# Fitting a nanobody to an acidic, aromatic surface

Acidic side chains are costly to pull out of water, while aromatic rings favor being covered. This site on a bacterial gamma-glutamylcyclotransferase family protein sets them side by side, so a binder has to cover the rings without stranding the charges. Every structure here is computed, and effects on binding are judged from those models rather than measured.

Target: MKELVFVYGSLRRGQSHHPLLRHAKYLGAHKTEPCYTMFGMGPFPAITDGGSTAIIGEVFAVDGRTLSRLDEFEDCPAEYFRRRIVTPFGKAWVYVYRYAPKAAVIPTGDWCDR

Starting nanobody: QVQLQESGGGLVQAGDSLRLSCAASGRTISNYTVGWFRQAPGKEREFVAGIGSYSDTTHYADFVKGRFTISRDNVKNTVYLQMNSLKPEDTAVYYCAALEGKGSIRNPNWYDYWGQGTQVTVSS

Here is the predicted structure of the unmutated complex.
């Protein structure tokens, strides 16, 4: 069973945790609706609901093992929860932070152009 | 590299309190998720409590929730575990550990740096 994930931070291509997606198929880039806020959490970002920022990211097709590993990496559901968003490639999971971060806003919505 | 040193362990009676300290050196502890784990003889290390690096969220194992409180003092570069209402089954070596980056707060295999441990013994 294949699932789609939308990644916007350290899991993106060229970023520090991208090897967790080494067996996933890259489908393409995507920009979300402008309904989030992105925060810089040090070595990685988080997004929260409620804001006016579109999030820049990448969509991958993953198997169940990879999705379970991503859930563990994101400490889901304790720190992040995931929900589906519409992308040109289909509905994809996105990890959304559960709490209000004590962190600086990244107004571009693009971790790789912060 | 961060180095971690636990202190505050000892022998106490059931119902007593102890405060464990996890002093960090080499790096600032505020940039790490910090977890307390414990290990009794013949058992695996088990999660006790954790404090997140960027949100200050706290997490507790079901067996200690309500009795223990984790906190961070960035000035002293130290994380504390306040342990109240101690029971004989809390007897174990207590370890602090630091997680650089993201990972499962409750899973010891995600933690990068470990202290040497401090013994807590609770007699009835």
């Amino acid at each position: 069973m294949k699932e789609l994930v939308f990644v916007y931070g350290s899991l993106r291509r060229g970023q520090s945790h991208h090897p967790l997606l080494r067996h996933a198929k890259y489908l393409g880039a995507h920009k979300t609706e402008p309904c989030y806020t992105m925060f810089g959490m040090g070595p990685f970002p988080a997004i929260t609901d409620g804001g006016s920022t579109a999030i820049i990211g990448e969509v991958f097709a993953v198997d169940g093992r990879t999705l379970s590993r991503l859930d563990e990496f994101e400490d889901c559901p304790a720190e992040y929860f995931r929900r589906r968003i519409v992308t040109p490639f289909g509905k994809a999971w996105v990890y959304v932070y559960r709490y209000a971060p004590k962190a600086a806003v990244i107004p571009t919505g693009d971790w790789c152009d912060r | 590299q961060v180095q971690l040193q636990e202190s505050g362990g000892g022998l106490v009676q059931a119902g007593d309190s102890l405060r464990l300290s996890c002093a960090a050196s080499g790096r600032t502890i505020s940039n790490y998720t910090v977890g307390w784990f414990r290990q009794a003889p013949g058992k695996e290390r088990e999660f006790v409590a954790g404090i997140g690096s960027y949100s200050d969220t706290t997490h507790y194992a079901d067996f200690v929730k309500g009795r223990f409180t984790i906190s961070r003092d960035n000035v002293k570069n130290t994380v504390y575990l306040q342990m109240n209402s101690l029971k004989p089954e809390d007897t174990a070596v207590y370890y602090c550990a630091a997680l650089e980056g993201k990972g499962s707060i409750r899973n010891p295999n995600w933690y990068d740096y470990w202290g040497q441990g401090t013994q807590v013994t609770v007699s009835s």

Numbering is sequential along each chain, with no antibody scheme. Substitutions are always in the nanobody, and each mutant is built on and compared with the best design so far.

## The loops around the aromatic patch

The mutant Y54R, S104I, I105T is predicted to diminish binding sharply. In the starting design, Y54 of CDR2 lies against target residues M41 through F44, while S104 and I105 of CDR3 make backbone hydrogen bonds to the target's E72 and D75. The mutant finds no reliable placement. Losing the aromatic ring may matter, but the three substitutions cannot be separated.

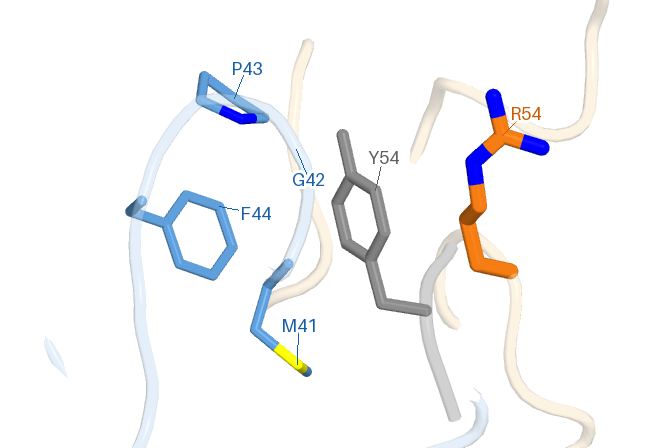
Y54R laid onto the earlier pose near target M41, G42, P43 and F44, with the old side chain gray, the new one orange and target residues blue. Throughout, dashed lines are the polar contacts of just the one model drawn; some don't hold up in repeat predictions, and the text doesn't count them.

Y32F leaves predicted binding about the same. This CDR1 position makes no lasting target contact with or without its hydroxyl, and the substitution is not kept.

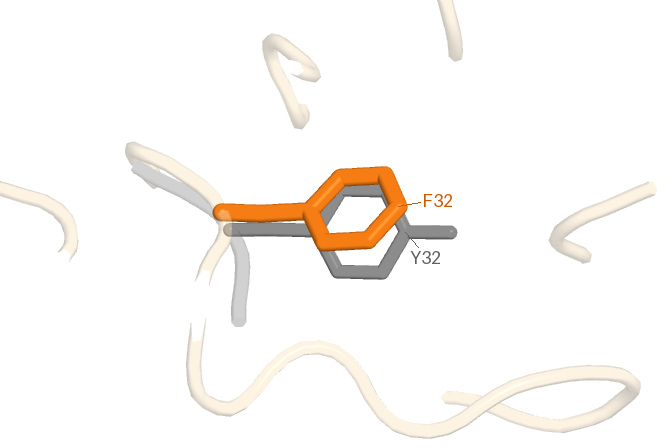
Y32F, with no target residue close enough to draw.

K102Y comes out far behind in the prediction. The nanobody's K102, in CDR3, rests against target F44, F73 and Y80, forms a salt bridge with E74 and hydrogen bonds to Y80. Lysine suits this mixed spot, offering a hydrocarbon stem to the rings and a positive tip to the acid. Tyrosine is wider and uncharged, which plausibly explains why the model cannot settle on a complex.

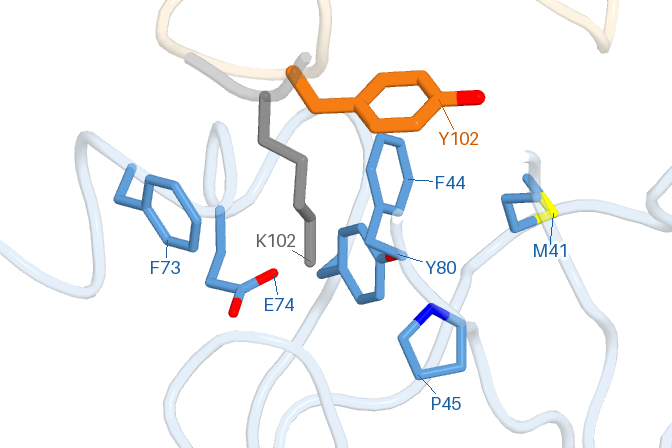
K102Y laid onto the earlier pose among target F44, F73, E74 and Y80.

Together, Y54L, T57V and S104Y are predicted to diminish binding greatly. The nanobody's T57 hydrogen bonds to target E79 and touches Y99. Valine has a similar shape but cannot make that bond, while the other substitutions remove one ring and add another. With no trustworthy pose, the cause stays open.

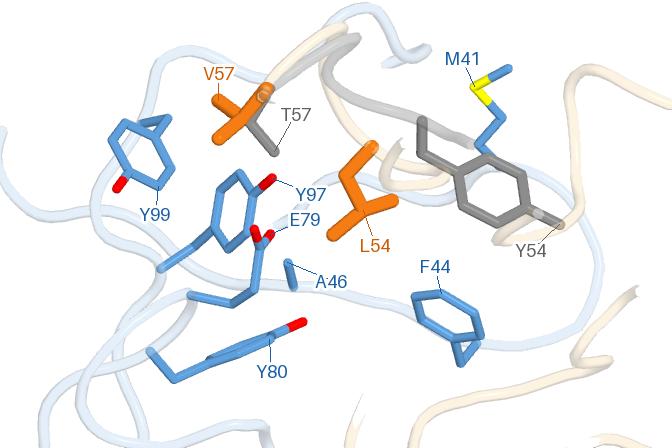
Y54L and T57V with target M41, F44, E79, Y80, Y97 and Y99.

The combination S55G, K102M, S104N also falls far behind in the prediction. Glycine gives up the hydroxyl that S55 offers to target Y97, and methionine keeps a lysine-like stem without the charge for E74. Either loss, or the larger side chain at 104, could be why no dependable complex emerges.

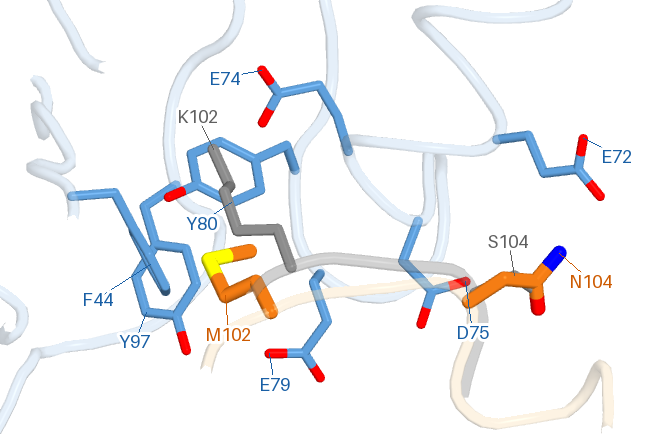
K102M and S104N laid onto the earlier pose near target F44, E72, E74 and Y80.

## CDR2 and the CDR3 backbone

The mutant Y32F, G52S, T57P is predicted to boost binding. The new S52 in CDR2 hydrogen bonds to target E79, which glycine had no side chain to reach. P57 loses threonine's bond to that same acid but still lies against target Y99, and F32 remains out of contact. In effect, the hydroxyl serving E79 moves along the loop, and proline may also stiffen it. This mutant cannot apportion the credit, and all three substitutions are carried forward.

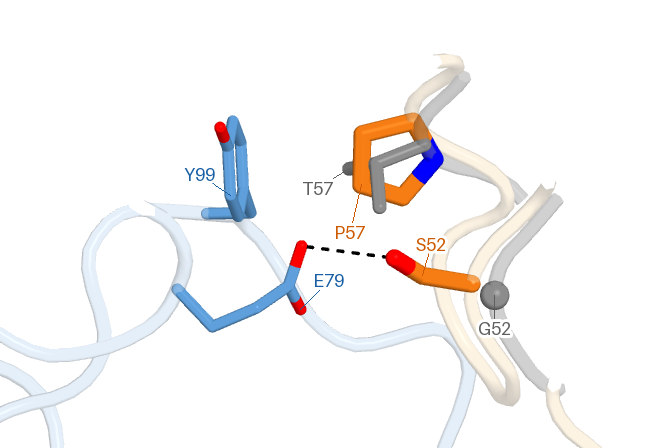
T57P and G52S beside target E79 and Y99.

With S52K, Y54I and G103L, the design comes out far behind in the prediction. Lysine could in principle pair with target E79, but it is much longer than the serine that already reaches it. Leucine adds bulk where the nanobody's G103 bonds backbone to backbone with target F73. Crowding is a reasonable guess, though the model gives no credible pose to inspect.

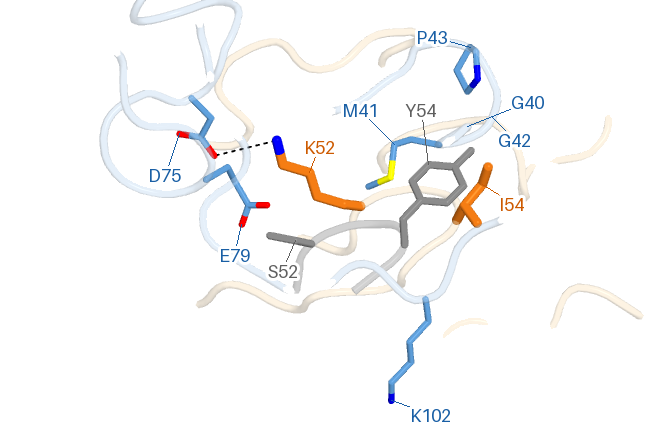
Y54I and S52K near target M41, G42, P43 and E79.

A steep drop in binding is predicted for S52D, Y54I, G101N. Aspartate replaces a hydrogen bond donor with a negative charge next to target E79. The Y54 ring goes too, and asparagine enlarges a CDR3 residue that only grazed target P43 and F44. The placement is again too uncertain to tell these effects apart.

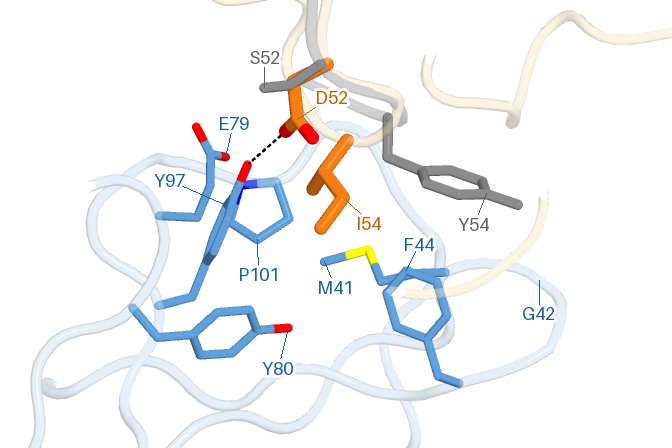
Y54I and S52D near target M41, F44, E79 and Y80.

G103S alone is predicted to diminish binding severely. Serine has the backbone groups needed to bond with target F73, yet no convincing complex forms. The loop may need a backbone angle that favors glycine, or there may be no room for even a small side chain.

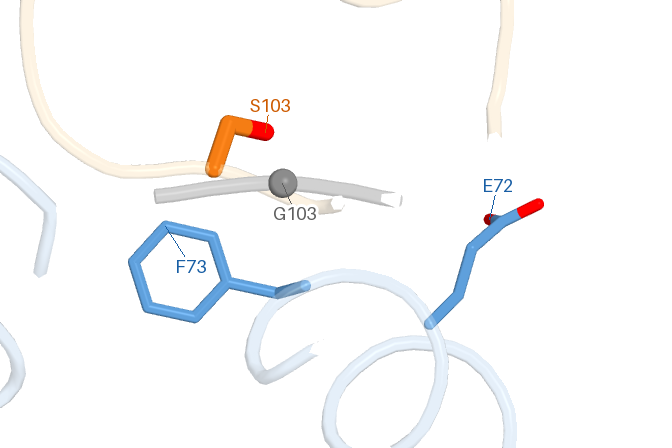
G103S beside target E72 and F73.

S53G comes out ahead in the prediction and joins the best design so far. This CDR2 serine only brushed target F44 and Y97, and glycine makes no persistent contact. The contacts do not explain the gain, though a freer backbone might help the neighboring residues settle.

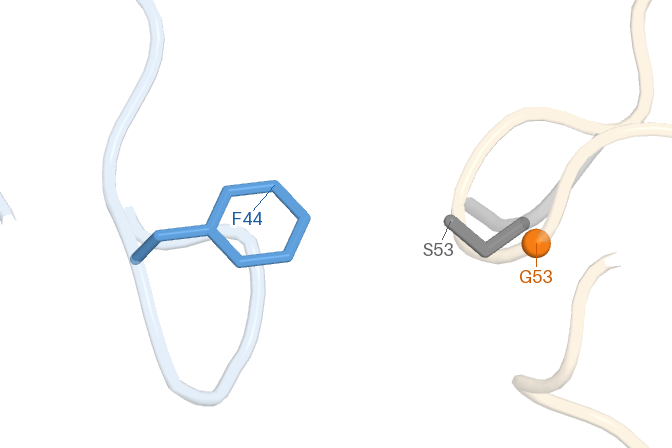
S53G near target F44.

For G103M, the prediction puts the design far behind. Glycine's backbone bond to target F73 gives way to an unresolved pose. Both a small polar side chain and a flexible hydrophobic one fare badly here, which suggests a problem of space or backbone shape rather than polarity.

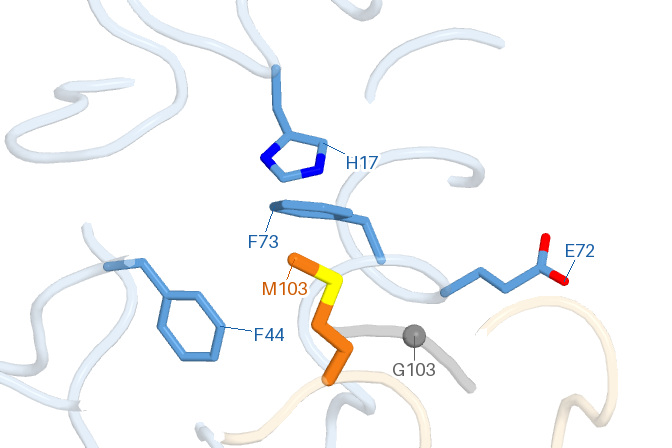
G103M near target H17, F44, E72 and F73.

## Around the target's E72 and E79

The trio Y54L, N107E, W110F is predicted to diminish binding heavily. L54 still finds hydrophobic company in target M41, F44, Y80 and Y97. In CDR3, however, E107 puts a negative charge near target E72, where asparagine made a hydrogen bond, and F110 loses tryptophan's contact with target F73. The nanobody's R72 also ends up near the target's K102, another pairing of like charges. Repulsion and lost packing probably both contribute.

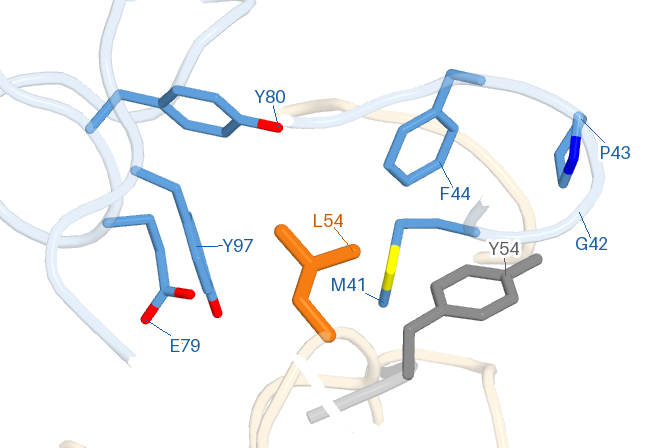
Y54L among target M41, F44, Y80 and Y97.

Reverting with S52G comes out behind in the prediction. The hydrogen bond from position 52 to target E79 disappears, and the nanobody's I105 stops touching that acid, although it gains a backbone bond to target D75. This single substitution supports a real role for serine in the model, at least with proline at 57.

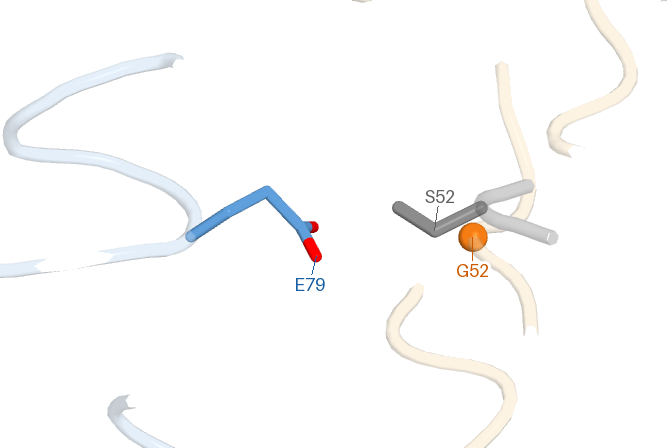
S52G beside target E79.

## CDR3 from base to tip

L99R is predicted to boost binding greatly and becomes part of the best design so far. Neither leucine nor arginine at this CDR3 position keeps contact with the target. Farther along the loop, I105 gains a backbone bond to target D75, while S104 and I105 lose some packing against the target's acids. That bond also appears in mutants that fall behind, so the contacts leave the gain unexplained. Arginine might reshape the loop or complement the acidic surface from a distance.

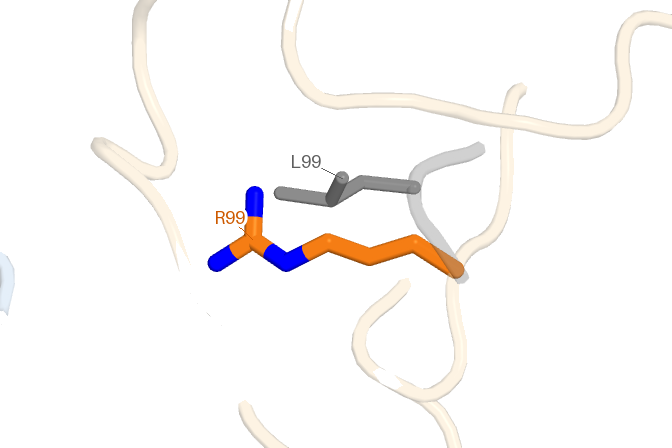
L99R, with no target residue close enough to draw.

The mutant Y54W, G101V, G103A lands far behind in the prediction. W54 still covers target M41 and A103, but loses tyrosine's hydrogen bond to the backbone of target G42. The nanobody's A103 keeps the backbone bond to target F73, V101 makes no stable contact, and W110 slips off F73. Replacing two glycines may strain CDR3, though the larger ring could share the blame.

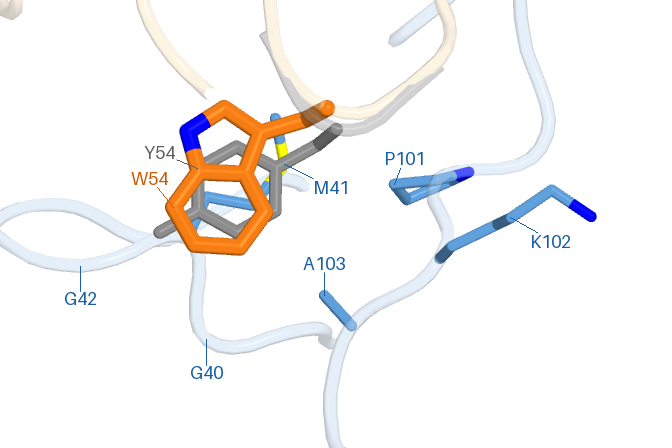
Y54W near target M41, G42, K102 and A103.

Combining K102R, G103D and W110M is predicted to diminish binding drastically. Arginine retains the charge that pairs with target E74, but has a broader tip. Aspartate brings a negative side chain to the glycine position beside the target's acids, and methionine removes the indole that served target E72 and F73. No reliable pose results, so arginine cannot be judged separately.

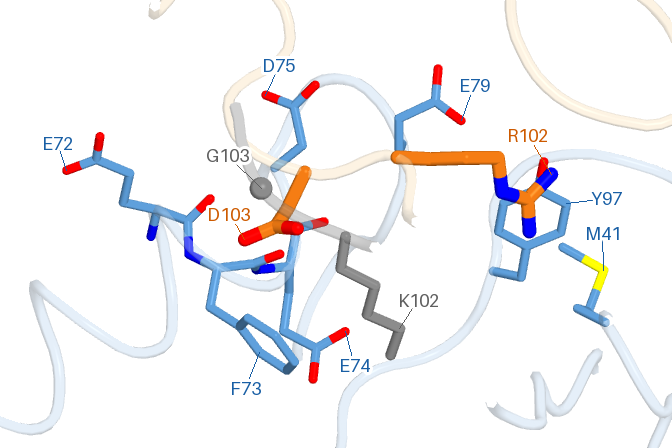
K102R and G103D laid onto the earlier pose near target E72, F73, E74 and D75.

## What this surface asks for

The best design overall carries Y32F, G52S, S53G, T57P and L99R. It comes out far ahead of the start in the prediction, with a confidently modelled interface.

Final nanobody: QVQLQESGGGLVQAGDSLRLSCAASGRTISNFTVGWFRQAPGKEREFVAGISGYSDPTHYADFVKGRFTISRDNVKNTVYLQMNSLKPEDTAVYYCAAREGKGSIRNPNWYDYWGQGTQVTVSS

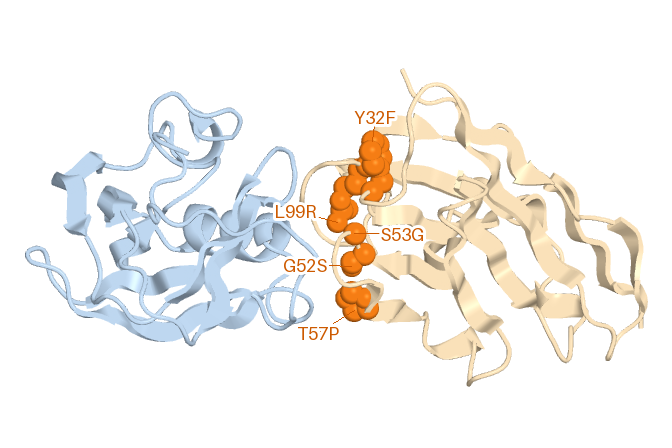
The final complex, with the target pale blue, the nanobody pale orange and side chains that differ from the start as orange spheres.

In CDR3, the predictions favor lysine at 102, lying across target F44, F73 and Y80 and pairing with E74. They favor glycine at 103, within a stretch from 103 to 105 whose backbone bonds to target E72, F73 and D75. N107 and W110 supply neutral hydrogen bond donors for target E72, and the tryptophan also covers F73.

In CDR2, the favored arrangement offers S52 and H59 to target E79, S55 to target Y97, and P57 to target Y99. Y54 covers target M41 and bonds to the G42 backbone. Every mutant that replaces it falls far behind in the prediction, though always with other substitutions present. Outside direct contact, the models prefer glycine at 53 and arginine at 99.

The predictions argue against adding a side chain at 103, swapping lysine 102 for tyrosine or removing the hydroxyl at 52. More tentatively, they discourage placing acids beside target E72 or E79.